# Fitting a helical minibinder to a phage zinc finger protein

A surface that mixes hydrocarbon with polar groups poses a chemical problem: a binder must cover the nonpolar patches without stranding charges or hydrogen-bonding groups away from water. This was the task for an 84-residue minibinder against a DNA-binding phage zinc finger domain-containing protein from Klausavirus. Every structure and binding outcome here was computed, and none was measured.

Target sequence: MEGMSNAATALMAAATVHQGRKTPPAAVKLLADSFKNWLDEQDNAWQRVHRVKCPTCSAAPGNVCRDTRDQAPMTHPHATRKATAK

Starting binder: SKSIEEIVSEMVRRIANTTDIREKARIFAETLKELIASRAGESSPEHEQFMMQNALEMFQEGKRIIGDEDLARFLDLIFDFMMQ

Folding the sequences together gives this model.
């Protein structure tokens, strides 16, 4: 799973930094690439789901889901929206 | 308008200047929060919080994957500072 691979990469970045030794310039680039890949993965996951209308709450593309009980904005979209977005 | 490489390079420099594991974790968490805010901050609070929550889950799950006790402690510290 790509999410597992990117998560493992970010954890390896934390492990590298934890060593506490001086990090050479080439390793800084690899670390930055790891952060970038993780950020891209999370942003892509968000964008992919929010580009479709939610079948549950009718949130338009670009708008967050709303809890159907109290209309509160939702950080994590409805499962039906995620299923539609593929 | 700092690039990700500039931000990470500064993080590495600051972490190398301390021997305190708590300070290293604080700097790491601060840096990741900055990167998340830069990516999602102009989109919405919910987008930013989505990415923050995913980061917290990553550190929690990382402890269960990694058998290294010292690294697990470091991930716990990062998690705690991310919550602040």
């Amino acid at each position: 799973m790509e999410g597992m691979s990117n998560a493992a990469t970010a954890l390896m970045a934390a492990a590298t930094v934890h060593q506490g030794r001086k990090t050479p310039p080439a390793a800084v680039k690899l670390l930055a690439d790891s952060f970038k890949n993780w950020l891209d993965e999370q942003d892509n996951a968000w964008q992919r789901v929010h580009r479709v209308k939610c079948p549950t709450c009718s949130a338009a593309p670009g708008n967050v889901c709303r809890d159907t009980r109290d209309q509160a904005p939702m950080t994590h979209p409805h499962a039906t929206r995620k299923a539609t977005a593929k | 308008s700092k690039s990700i490489e500039e931000i990470v390079s500064e993080m590495v420099r600051r972490i190398a200047n301390t021997t305190d594991i708590r300070e290293k974790a604080r700097i790491f968490a601060e840096t990741l929060k900055e990167l998340i805010a830069s990516r999602a901050g102009e989109s919405s609070p919910e987008h930013e919080q989505f990415m923050m929550q995913n980061a917290l889950e990553m550190f929690q799950e990382g402890k269960r994957i990694i058998g290294d006790e010292d690294l697990a402690r470091f991930l716990d510290l990062i998690f705690d500072f991310m919550m602040q």

Edits always refer to the binder. Each design was built on the running best, initially the starting binder, and compared with it.

## Design 1: I4L and I21A

I4L with I21A seemed neutral for predicted binding. Leucine kept Ile4's contact with target Lys36 but lost target Ala32, while Ile21 had only grazed target His18. Both contacts appeared dispensable.

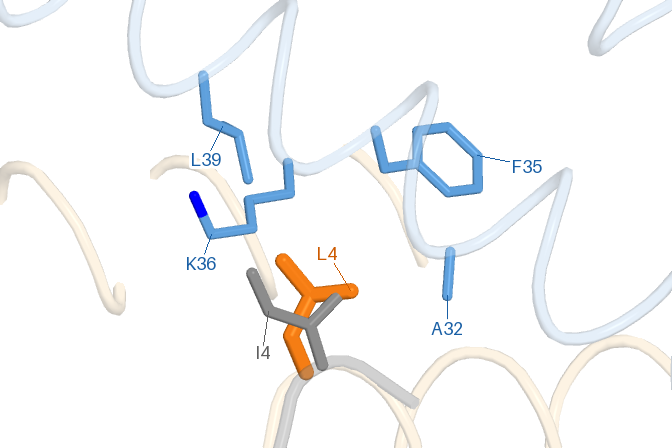
I4L near target Ala32 and Lys36, with the old side chain gray, the new one orange and target residues blue. Here and below, any dashes link polar atoms that lie close in one sampled model; the text counts only contacts that most of the models share.

## Design 2: I66V and F74M

Modelled binding was unaffected by I66V and F74M. The shorter valine no longer reached target Leu11. Where the Phe74 ring had covered target Ala14, Val17 and His18, methionine touched only Val17.

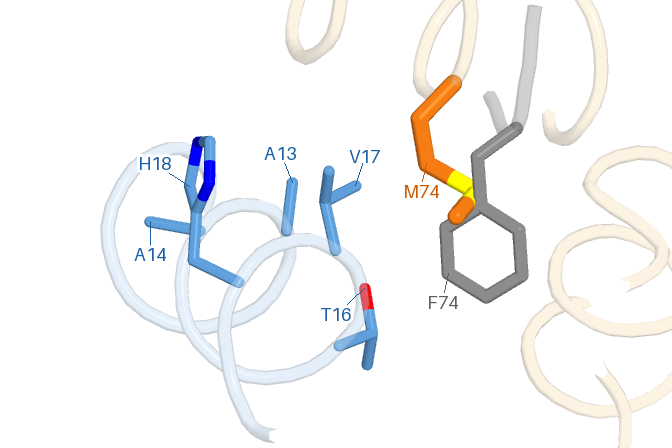
F74M beside target Ala14, Val17 and His18.

## Design 3: F50L and G62I

With F50L and G62I, the predicted grip was far looser, and the binder could not be placed reliably. Phe50 had rested against target Trp46 and His76, and Gly62 had brushed target Leu11. Replacing glycine with a branched side chain may have caused crowding, although the edits were not separated.

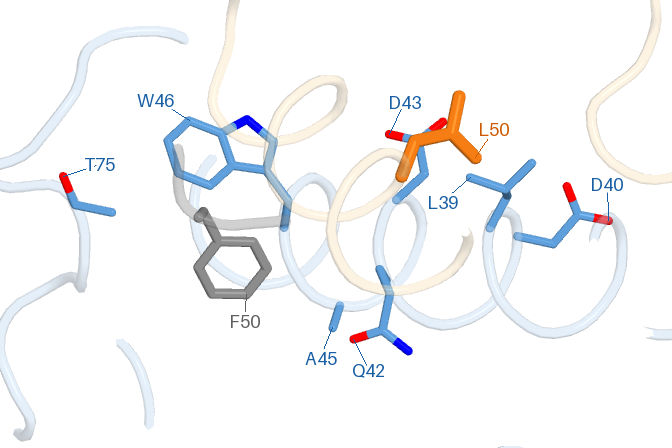
F50L, overlaid on the earlier design's pose, near target Gln42, Trp46 and Thr75.

## Design 4: F50L and I78L

With F50L and I78L, the binder was expected to bind about as tightly. Leu50 kept target Trp46 and His76 and added Thr75, while position 78 lost a marginal contact with target Ala14. Leucine's acceptability at position 50 pointed to G62I as the likelier problem in design 3.

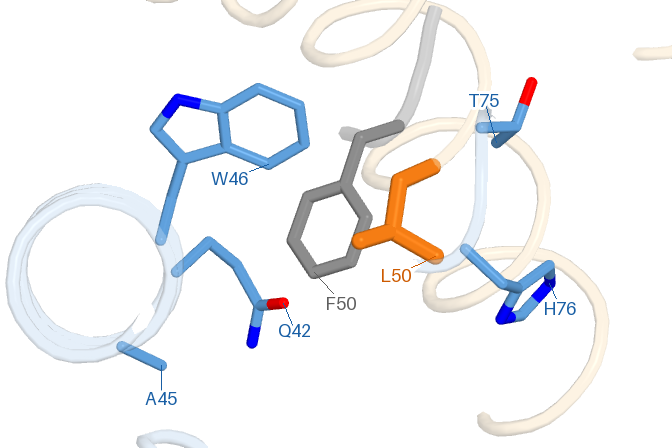
F50L beside target Trp46, Thr75 and His76.

## Design 5: L32M and E46V

L32M and E46V pushed predicted binding downward. Met32 added target Trp38 to leucine's contact with Phe35. Val46 traded target Pro73 for Trp46, and neighboring binder His47 lost its hydrogen bond to that tryptophan, a possible source of the decline.

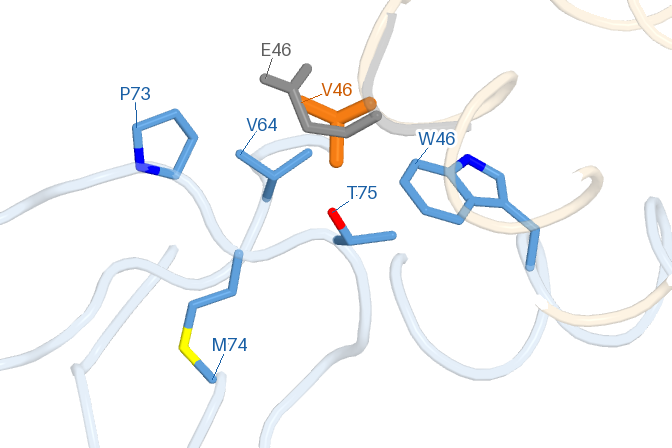
E46V among target Trp46, Val64, Pro73 and Thr75.

## Design 6: L35F, F50R and N54D

Computed affinity was maintained with L35F, F50R and N54D. The new ring at position 35 met target Phe35 and Leu39, as leucine had. Arg50 kept target Trp46 but lost His76, and Asp54 replaced a hydrogen bond to target Gln42 with packing against it and Trp38.

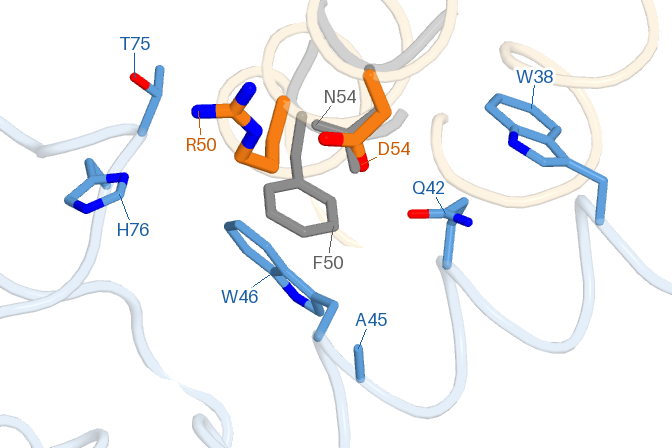
F50R and N54D near target Trp38, Gln42 and Trp46.

## Design 7: R39W and Q49M

R39W with Q49M seemed to leave modelled binding unchanged. Tryptophan surrendered arginine's salt bridges to target Asp40 and Asp43, but still covered target Leu39 and hydrogen-bonded to Asp40, which may have compensated. Met49 touched target Thr75, as glutamine had.

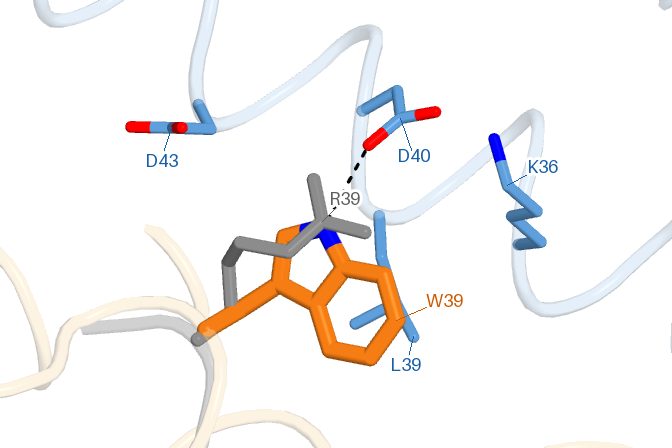
R39W facing target Leu39, Asp40 and Asp43.

## Design 8: A16D and F50Y

Predicted binding was enhanced by A16D and F50Y, and this design became the running best. Ala16 had lacked a steady partner, whereas aspartate hydrogen-bonded to target Thr23, including its backbone. Tyr50 preserved the packing against target Trp46 and His76. A carboxylate suits the exposed hydrogen-bond donors of a loop, so Asp16 was the more plausible contributor.

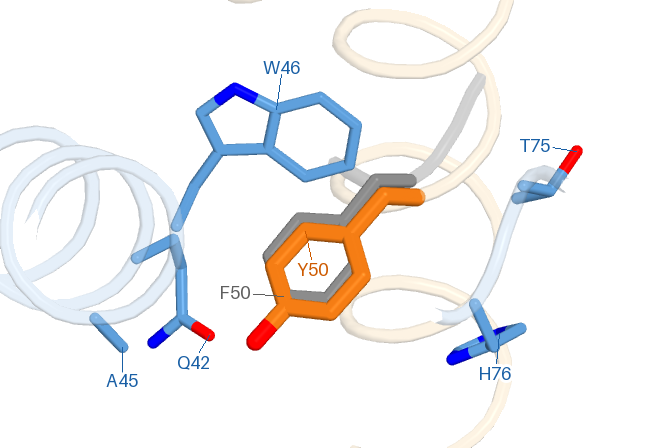
F50Y beside target Trp46 and His76.

## Design 9: V12G and L32N

The V12G and L32N variant had a looser modelled grip. Val12 had nestled against target Thr23 and Val28, and Leu32 against target Phe35. Their replacements made only glancing contact. Lost nonpolar packing probably mattered, and glycine also tends to destabilize helices.

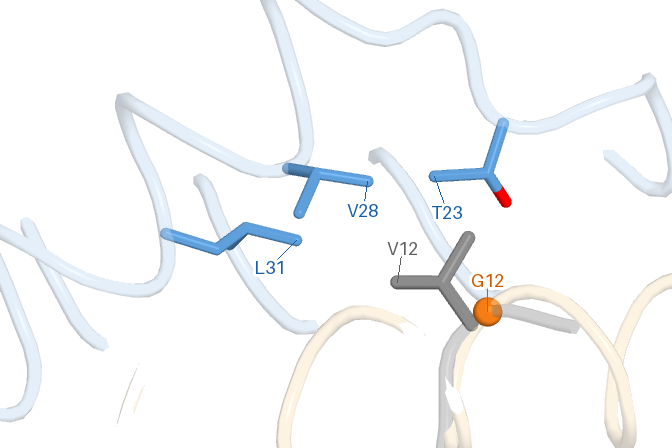
V12G near target Thr23, Val28 and Leu31.

## Design 10: L71I and L75Y

With L71I and L75Y, the binder was expected to bind more tightly, and both edits were carried forward. Ile71 added target Ala15 to the existing His18 contact. Leu75 had made no steady contact, but tyrosine packed against target Leu11 and hydrogen-bonded to its backbone. A ring tipped with a hydroxyl can serve both nonpolar and polar partners.

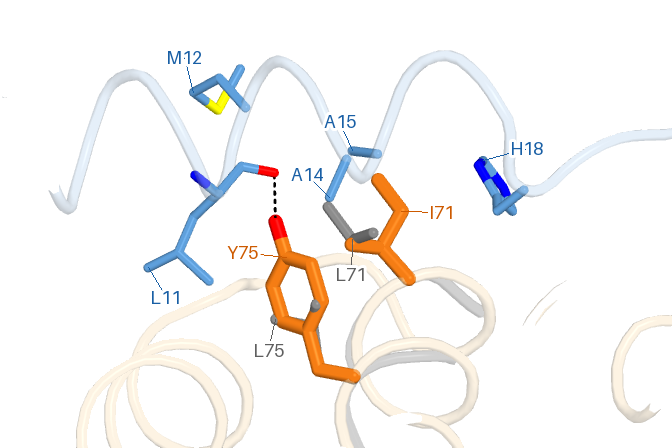
L71I and L75Y along target Leu11, Ala15 and His18.

## Design 11: E46L, N54W and A55W

E46L, N54W and A55W drove predicted binding sharply downward. Leu46 lost target Pro73 and Met74. Both tryptophans reached new target residues, including Ala7, but position 54 lost its hydrogen bond to target Gln42, and binder Met11 left target Leu31 and Phe35. The adjacent bulky rings may have overfilled the space beside target Trp38.

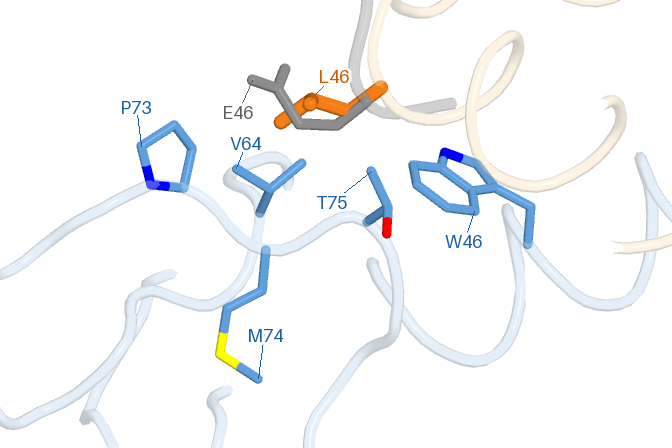
E46L near target Val64, Pro73, Met74 and Thr75.

## Design 12: M51F, I71L and Y75F

Computed affinity decreased with M51F, I71L and Y75F. Phe51 added target Asp43 to methionine's contacts, and Leu71 kept isoleucine's partners. Phe75 still touched target Leu11 but had no hydroxyl to bond with its backbone. This fitted a useful role for Tyr75's hydrogen bond without isolating it.

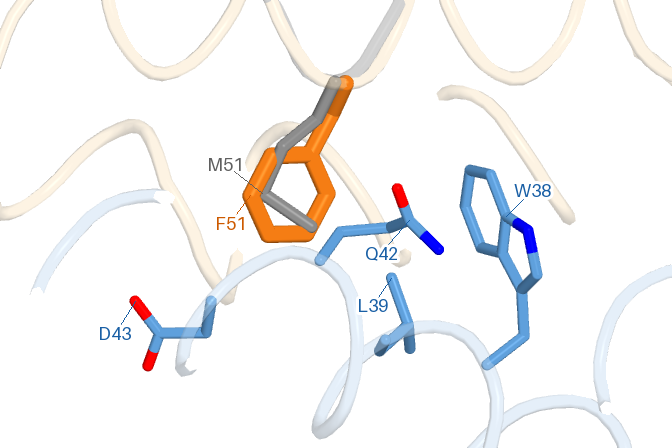
M51F among target Leu39, Gln42 and Asp43.

## Design 13: E46R, M58L and F59P

E46R, M58L and F59P seemed to hurt predicted binding severely, and the binder shifted position. Arg46 retained glutamate's partners. However, position 58 lost target Ala7, Ala10, Leu11 and Trp38, and position 59 lost Leu11. Proline lacks the amide hydrogen that a helix needs, so it may have distorted the binder's third helix.

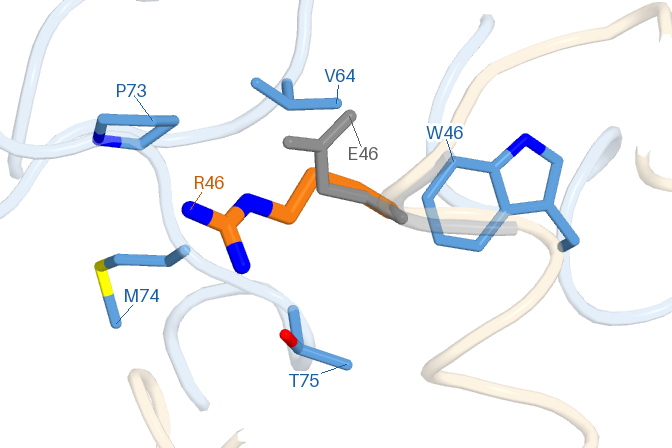
E46R beside target Val64, Pro73, Met74 and Thr75.

## Design 14: R39N and D70E

Modelled binding was diminished by R39N and D70E. Glu70 settled against target His18, which aspartate had only grazed. Asn39 kept target Leu39 but lost the salt bridges to Asp40 and Asp43. Unlike the tryptophan of design 7, it offered no replacement hydrogen bond, perhaps because it was too short.

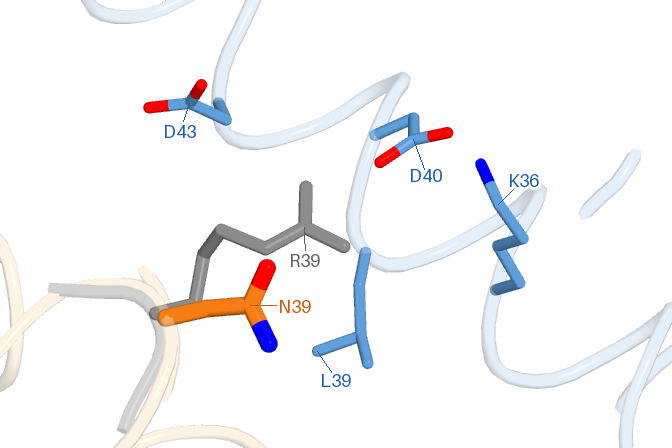
R39N facing target Leu39, Asp40 and Asp43.

## Design 15: N17A, M51I and Q53D

The N17A, M51I and Q53D variant had a tighter predicted grip and became the running best. Position 17, previously unengaged, hydrogen-bonded through its backbone to target Arg21. Ile51 exchanged target Leu39 for Trp38 while keeping Gln42. Asp53 preserved the hydrogen bond to target His76 and added packing there. Together these gains apparently outweighed the loss of binder Arg39's salt bridge to target Asp43.

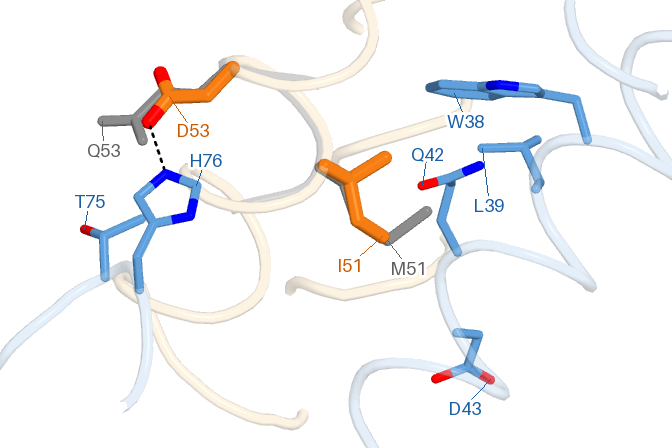
M51I and Q53D near target Trp38, Gln42 and His76.

## Design 16: F28L and E46W

With F28L and E46W, the binder was expected to hold about as tightly. Leu28 kept target Ala14 and Phe35 but lost Val17 and Leu31. The new tryptophan kept target Val64 and Pro73 but lost Met74 and Thr75. The contacts did not explain why these losses were tolerated.

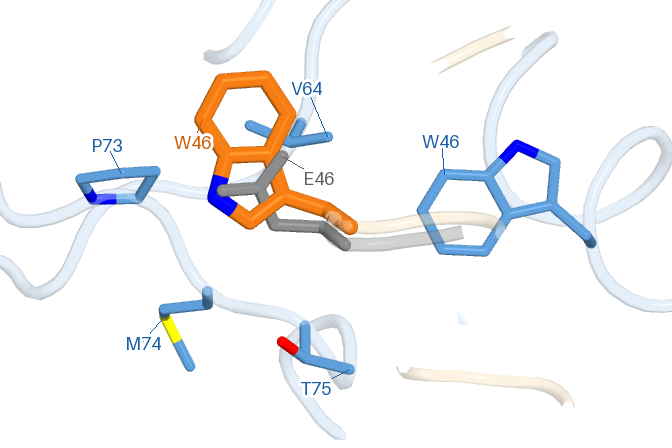
E46W near target Val64, Pro73 and Thr75.

## Design 17: D16L and I51N

D16L and I51N pushed computed binding downward. Leu16 touched only target Pro24, abandoning aspartate's hydrogen bonds to target Arg21 and Thr23. Asn51 hydrogen-bonded to target Asp43 but gave up packing against Trp38 and Gln42. Either exchange could have been responsible.

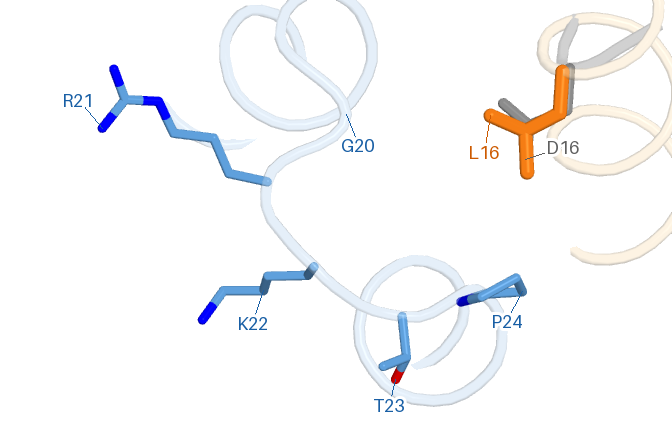
D16L beside target Arg21, Thr23 and Pro24.

## The final design

Design 15 was the overall best, carrying A16D, N17A, F50Y, M51I, Q53D, L71I and L75Y. Its interface was modelled with confidence, and its predicted binding was far better than the starting binder's.

Final binder: SKSIEEIVSEMVRRIDATTDIREKARIFAETLKELIASRAGESSPEHEQYIMDNALEMFQEGKRIIGDEDIARFYDLIFDFMMQ

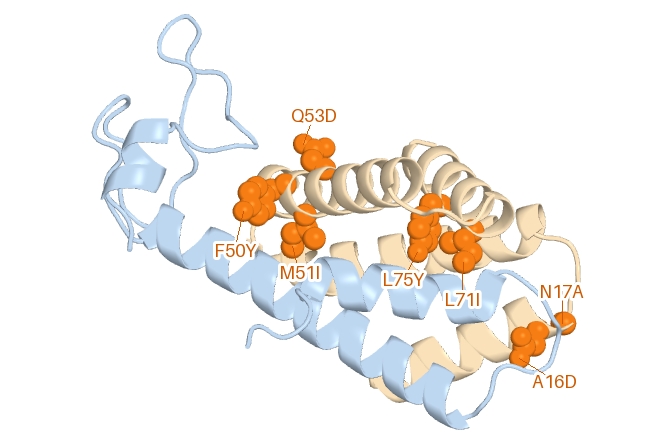
The final complex, with the target pale blue, the binder pale orange and side chains changed from the start as orange spheres.

## What this target wants

The predictions favored a nonpolar center with polar anchors around it, although grouped edits left individual contributions uncertain. Hydrophobic side chains at binder positions 8, 12, 28, 32, 51, 58 and 59 covered the target's helices, notably Leu11, Val28, Phe35 and Trp38.

The favored anchors were binder Asp16 at the target's Arg21 to Thr23 loop, binder Tyr75 at the backbone of target Leu11, and binder Asp53 at target His76. Binder position 39 appeared to need a long hydrogen-bond donor, arginine or tryptophan, able to reach target Asp40. Position 50 accepted varied side chains that kept contact with target Trp46.

The models disfavored designs that stripped nonpolar packing from binder positions 12 and 32, put bulk at 62 or at both 54 and 55, or placed proline at 59. Gains in predicted binding came with new hydrogen bonds at previously idle positions while the central packing was largely preserved.